Shaping a minibinder against TsaE

An arginine on a strand near the N-terminus of TsaE offers a binder both a backbone to pair with and a positive charge to match. This target, the tRNA threonylcarbamoyladenosine biosynthesis protein TsaE from an Armatimonadota bacterium, is paired here with a 63-residue minibinder. All structures and outcomes below are computed, not measured in a laboratory.

Target sequence: MRLTIRTTTADETTALGERLGKLLAPGDVIALYGDLGAGKTTLTRGIAVGLGLAADIHSPTFTLIHEHPGRIPLYHVDLYRLSGEQEVETLGLEEYIYSDGVTIIEWGDRMQSMLPGERLDITLRMTGDTDRELTLETDSERLAQSISRLGREPSRKDES

Starting binder: GEEIELFIPDYKSIDVTLGGEVIEVEMDENSVTFTLEVDKDYVVRYRNSDGKELSFTIVLYAQ

Predicted structure:
Amino acid sequence: MRLTIRTTTADETTALGERLGKLLAPGDVIALYGDLGAGKTTLTRGIAVGLGLAADIHSPTFTLIHEHPGRIPLYHVDLYRLSGEQEVETLGLEEYIYSDGVTIIEWGDRMQSMLPGERLDITLRMTGDTDRELTLETDSERLAQSISRLGREPSRKDES
Amino acid sequence: GEEIELFIPDYKSIDVTLGGEVIEVEMDENSVTFTLEVDKDYVVRYRNSDGKELSFTIVLYAQ
């Protein structure tokens, strides 16, 4: 599935992040793409809110990885400083990607061939001062179904 | 086309337009549901719980 959402205000971009966060489940991986200043960390803050986290989200550009504990932990990865997949390999990101948390990877192009096939890719493009274009792509059947119900929390099956 | 359900809690008003023309949508107290045709620009405009007007455009692309 490929879906493009164009927003004109920071408030709607934040609301989109919250809607995205609500549809995520343990083990989900999101790769974020876009130039510096495109809004990857701002979107991550929205996603953290949608996950129900009271986390102070800042870009982990120098530390590479921030862990945010919660009912569904958030692992926030920033590969900006790395130049290729060989450097990324040394981080051992598998422990986050295949965990019970949600992993968000800023600058996902730095590890493209190492990303799991079951993921959500989000490309952010600046189209104006507060205008953004977000392209959502996934080959995951579950994520595709979740995105068709944007802002819906995953159903915990209730017995009737 | 793909059916989409957009969850917008506590919206006070909402419309969806295609080519400037308002289309029929299914409305619930917390969501709107409609079909996205491939390569069509759907503009969603709504007032949120604070009375602020917000909008976004949504486009489905063929795989």

At the outset, the binder's first strand pairs with target Ser148 and Leu150, while its sixth strand and tail run along target Arg2, Thr4 and Arg6. Each variant is built from the working design, the best so far, and compared with it. Mutations always refer to the binder.

What does L6I+F7D+Y46F+V59T do? It is far inferior by the score, with no reliable predicted pose. Binder Phe7 had rested on target Arg149 through Arg152, and binder Tyr46 had hydrogen-bonded to target Glu12. Losing the former's ring and the latter's hydroxyl may both hurt.

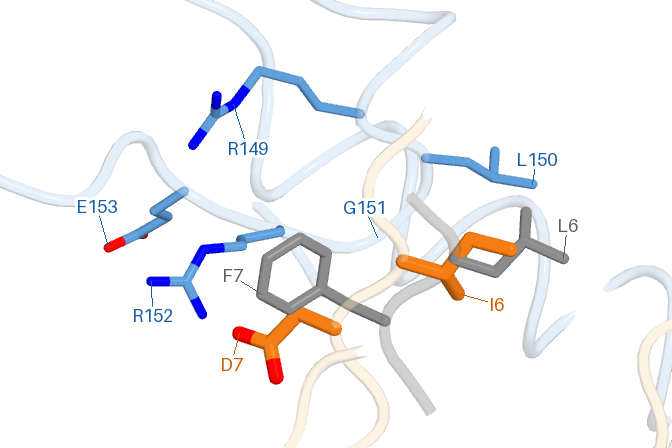
F7D and L6I, with old side chains gray, new ones orange and target Arg149 through Glu153 blue. Each close-up shows one of several predicted models, with close polar atoms joined by dashes; some don't hold up in repeat predictions, and the text doesn't count them.

How does E3Y+T57E+V59I fare? By the score it is much inferior, and its placement is uncertain. Binder Thr57 and Val59 had made backbone hydrogen bonds to target Arg6 and Thr4. Glutamate favors strands less than threonine does, which might unsettle that pairing.

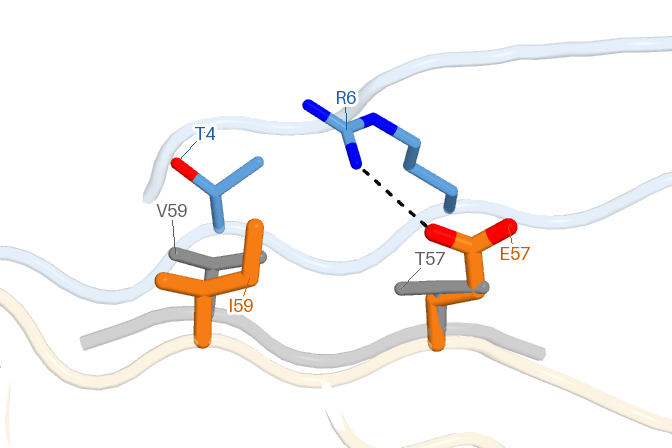
T57E and V59I beside target Thr4 and Arg6.

What about L6N+D41E+F56A+Q63E? This variant is also far inferior, with no dependable pose. Binder Leu6 had lain against target Leu150, and binder Phe56 against target Ile5 and Glu12. A polar asparagine and a small alanine plausibly give up that packing.

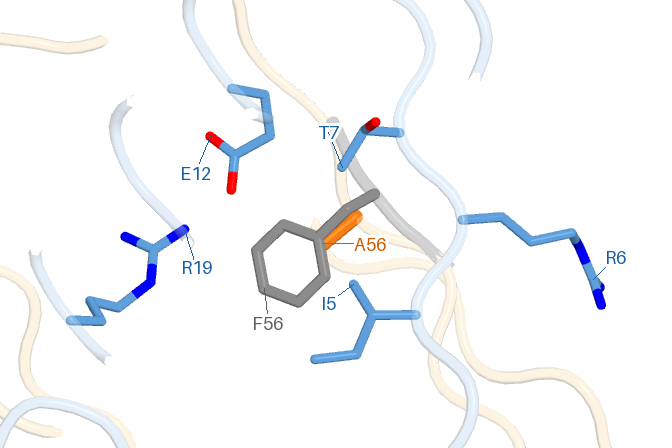
F56A laid onto the earlier pose, near target Ile5, Glu12 and Arg19.

Does F7L+F56W+I58T help? No, it is inferior by a wide margin and cannot be placed with confidence. It resizes both interface phenylalanines and puts a polar group where binder Ile58 had met target Leu3 and Ile5. Any of these could be responsible.

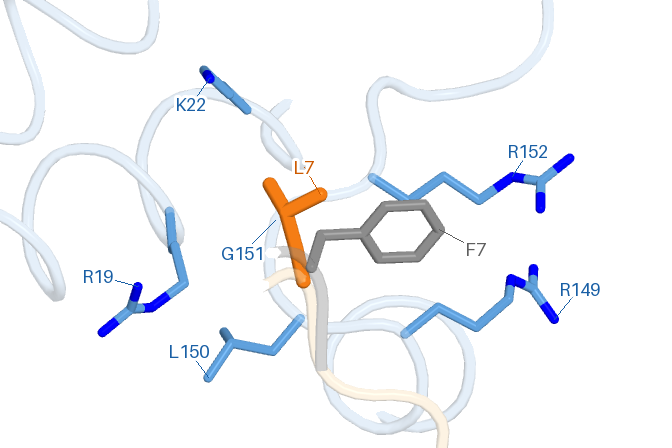
F7L laid onto the earlier pose, near target Arg19, Lys22 and Arg149 through Arg152.

Where does I4T+L6F+F56H land? The score puts it far below the working design, and its pose is unresolved. Binder Ile4 and Leu6 had contacted target Ser148 and Leu150, a fit that new shapes may disturb. Histidine is also a more polar neighbor for target Ile5 than phenylalanine.

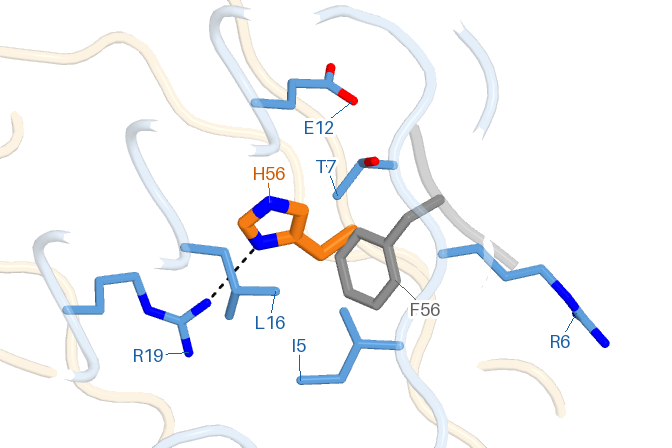
F56H among target Ile5, Glu12, Leu16 and Arg19.

What happens with E5H+K52L+Y61R? It proves far inferior by the score. Binder His5 keeps the backbone bond to target Ser148 but drops the one to Leu150. Binder Leu52 loses the salt bridge to target Asp11, and binder Arg61 brings a like charge near target Arg6. Binder Tyr46 also leaves target Glu12. Poorer charge matching probably contributes, despite some new contacts elsewhere.

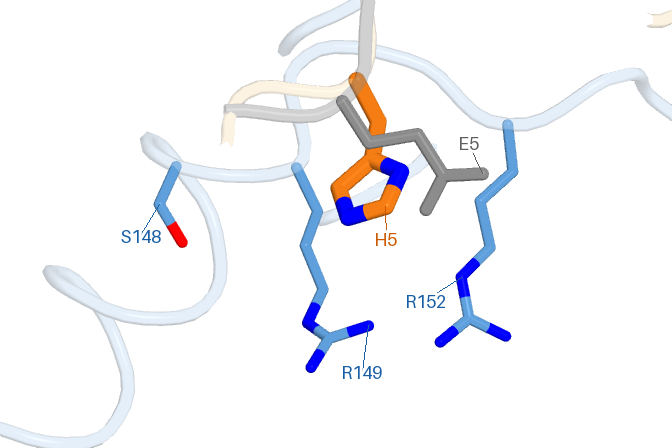
E5H next to target Ser148, Arg149 and Arg152.

And L36V+K52E+V59G? The result is greatly inferior, with no trustworthy pose. Glutamate replaces the lysine that had paired with target Asp11, inviting repulsion, while flexible glycine may loosen the backbone opposite target Thr4.

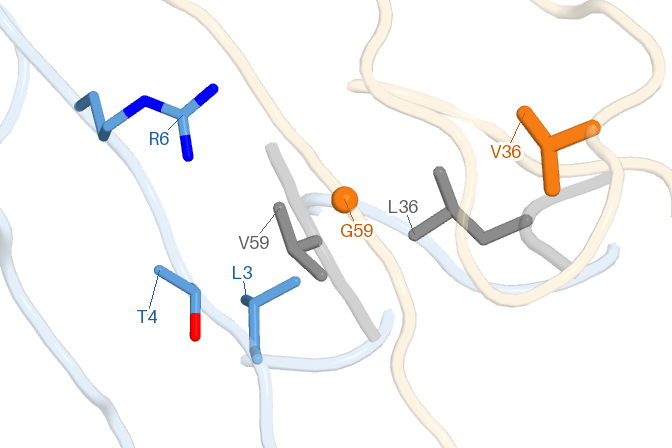
V59G and L36V near target Leu3, Thr4 and Arg6.

What comes of D39E+Y61F+A62P? It is far superior by the score and becomes the working design. Binder Asp39 had no lasting contact, but the longer Glu39 hydrogen-bonds to target Ser155, including its backbone. Binder Phe61 gives up the tyrosine's contacts with target Arg2 and Thr4, and binder Pro62 grazes target Pro154.

The whole pose shifts. Binder Glu2 gains a salt bridge to target Arg152, binder Ile4 moves from target Ser148 onto that arginine, and binder Leu6 meets target Gly151. Binder Glu5 loses its backbone bonds to the target. Closer engagement of the target's C-terminal loop may explain the gain, though no single mutation can be credited.

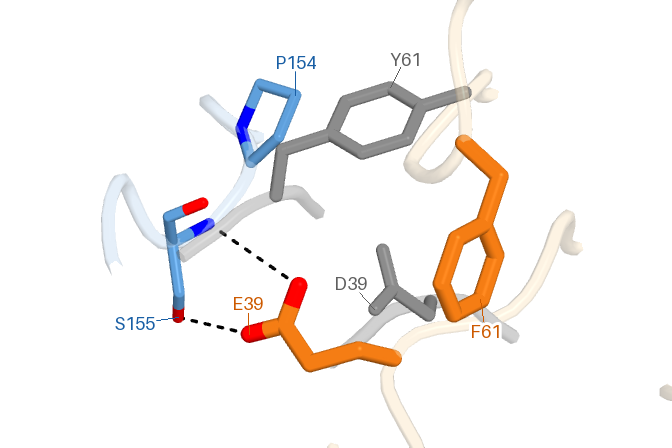
Y61F and D39E near target Pro154 and Ser155, with the old binder laid onto the new pose.

How does I4M+E5G+F56W+V59W compare? It is far inferior to the new working design, and no clear pose emerges. Binder Phe56 had been sitting against target Ile5 and Arg19, and binder Val59 against target Thr4 and Arg6. Tryptophans may crowd these sites, and glycine may weaken the binder's first strand.

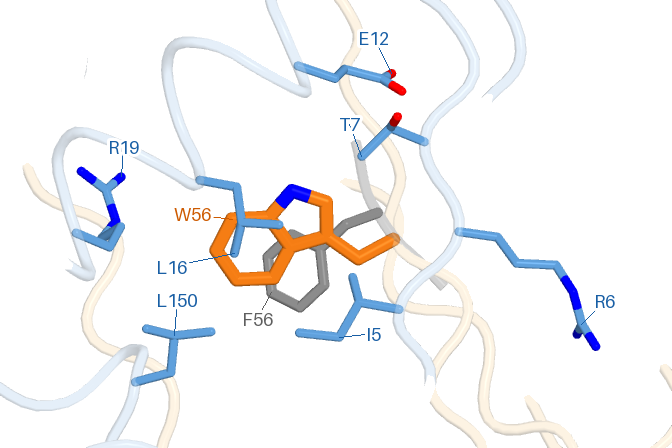
F56W among target Ile5, Leu16, Arg19 and Leu150.

What is the effect of I14V+E24D+F61I+Q63N? This variant is superior by the score, and all its mutations join the working design. Binder positions 14, 24 and 61 have no persistent target contact before or after, and binder Asn63 gains only a glancing touch on target Arg125. The contacts do not explain the improvement.

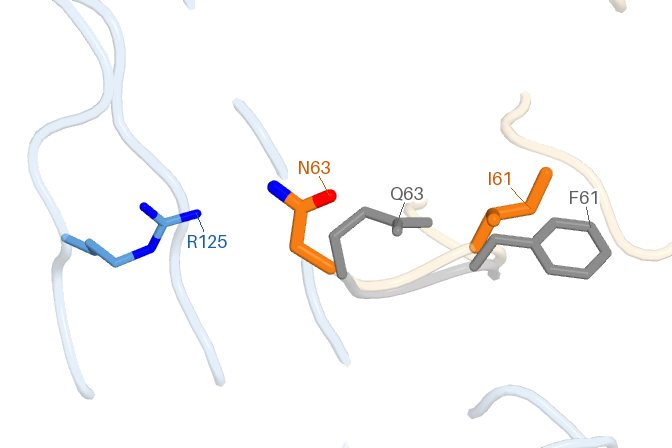
Q63N and F61I with target Arg125.

Does L6E+L36F+V59A+P62Q improve matters? No, the score finds it much inferior, and its position is unclear. Binder Leu6 had covered target Gly151, where a charge may be unwelcome. Alanine also trims binder Val59, which had nestled against target Thr4, Ile5 and Arg6.

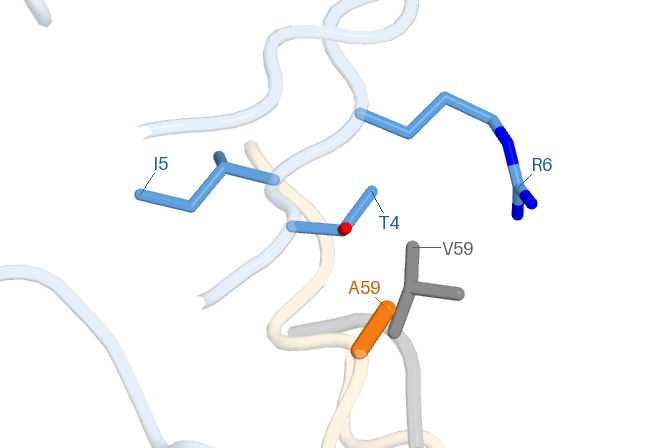
V59A laid onto the earlier pose, beside target Thr4, Ile5 and Arg6.

What follows from I8M+V59I+L60R? It is inferior by a large margin and lacks a reliable pose. Binder Leu60 had leaned on target Arg152 and Pro154, so an arginine there could be repelled. Isoleucine may also fit the target strand less well than valine.

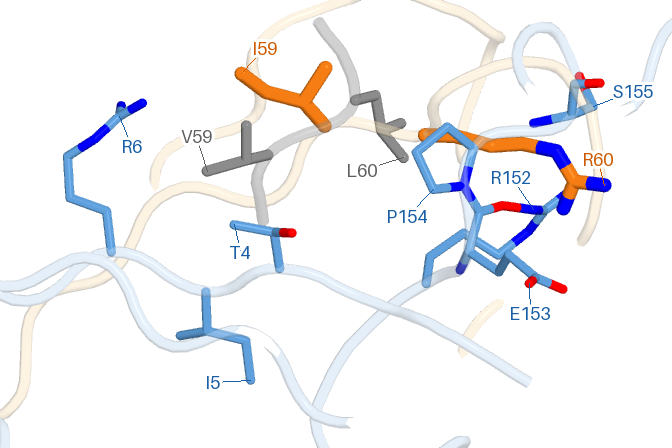
V59I and L60R laid onto the earlier pose, near target Thr4, Arg6, Arg152 and Pro154.

How about Y46I+T57E+I58R+P62Q? By the score it is far inferior, with the complex left uncertain. Binder Ile58 had rested against target Gly151 and Arg152, so arginine again risks repulsion. T57E alters the backbone partner of target Arg6, though its share of the loss is unknown.

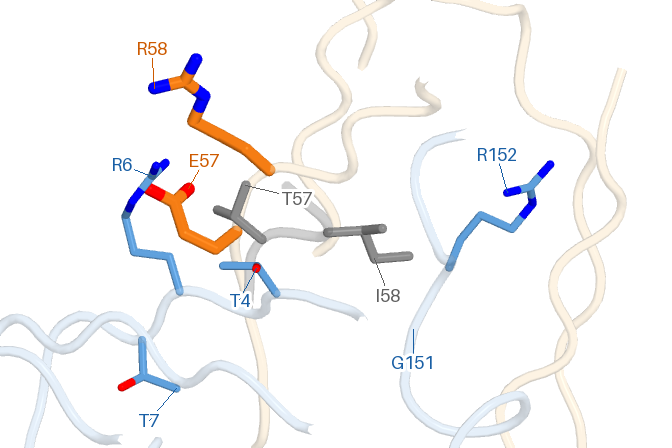
I58R and T57E laid onto the earlier pose, near target Arg6, Gly151 and Arg152.

What does L36D+E39T+K52Y+F56Y bring? It comes out greatly inferior and cannot be reliably positioned. Threonine may be too short to reach target Ser155 as binder Glu39 did, and tyrosine cannot reproduce the salt bridge from binder Lys52 to target Asp11.

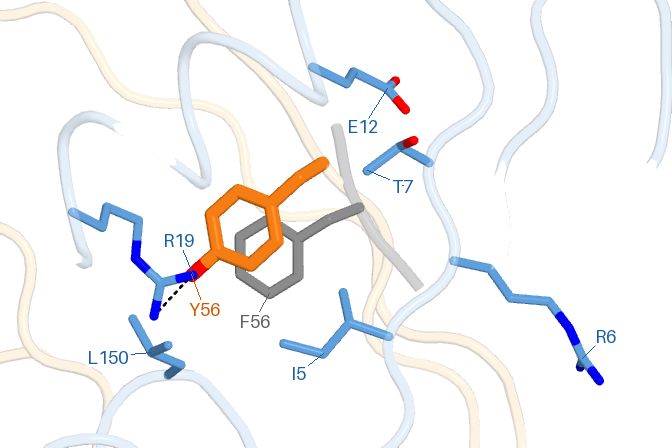
F56Y near target Ile5, Glu12, Arg19 and Leu150.

How does L6Q+L54Y+N63W perform? The score rates it far inferior, and the pose is in doubt. Binder Leu6 had contacted target Gly151, and binder Leu54 target Asp11 and Glu12. Added polarity at the first site or bulk at the second could spoil the fit.

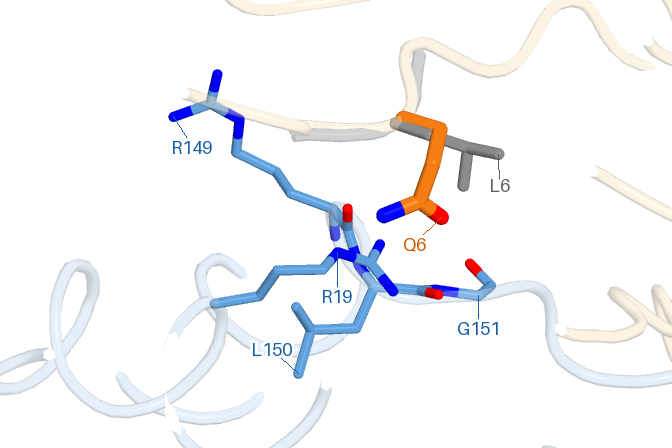
L6Q laid onto the earlier pose, near target Arg19 and Arg149 through Gly151.

What about E2Q+E5Y+D41S+L60I? It is much inferior by the score, without a convincing pose. Binder Glu2 and Asp41 had formed salt bridges with target Arg152 and Arg6, respectively, and removing those charges is a plausible cause.

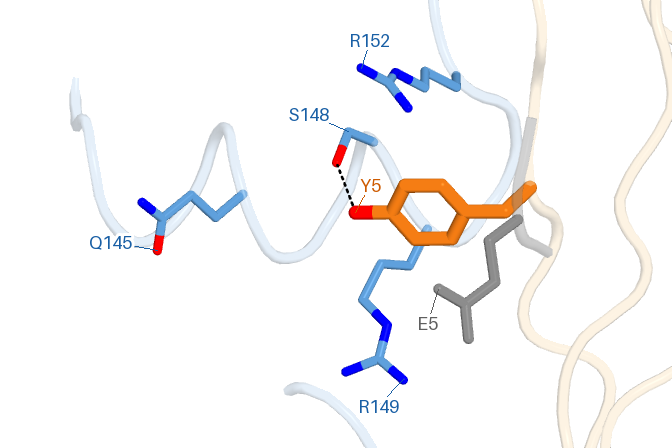
E5Y beside target Gln145, Ser148, Arg149 and Arg152.

The best design overall combines D39E+Y61F+A62P with I14V+E24D+F61I+Q63N, leaving isoleucine at position 61. It is far superior to the start by the score, and its interface is predicted with confidence.

Final binder: GEEIELFIPDYKSVDVTLGGEVIDVEMDENSVTFTLEVEKDYVVRYRNSDGKELSFTIVLIPN

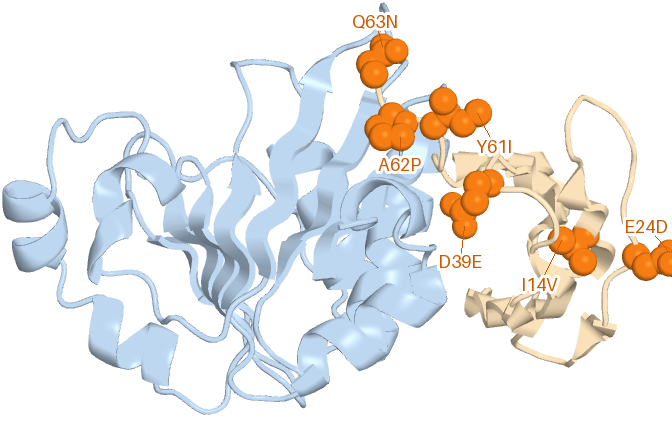
The final complex, with the target pale blue, the binder pale orange and side chains that differ from the start as orange spheres.

What does TsaE want from a binder? The predictions favor backbone pairing with target Arg6 and Thr4, supplied by the binder's compact, beta-branched Thr57 and Val59. They favor phenylalanine at binder position 7, against target Arg19, Lys22, Leu23 and Arg149, and at binder position 56, against target Ile5 and Arg19. The binder's aliphatic Ile4, Leu6, Ile58 and Leu60 cover the target loop around Gly151, Arg152 and Pro154.

Around that core, the models prefer binder Glu2 and Asp41 opposite target Arg152 and Arg6, and binder Lys52 opposite target Asp11. Hydrogen bonds run from binder Glu39 and Ser55 to target Ser155 and Glu12. Because the mutations came in groups, the cautions are inferences: avoid making the packing residues polar, resizing the phenylalanines or Val59, removing salt bridges, or placing positive charge beside the target's arginines.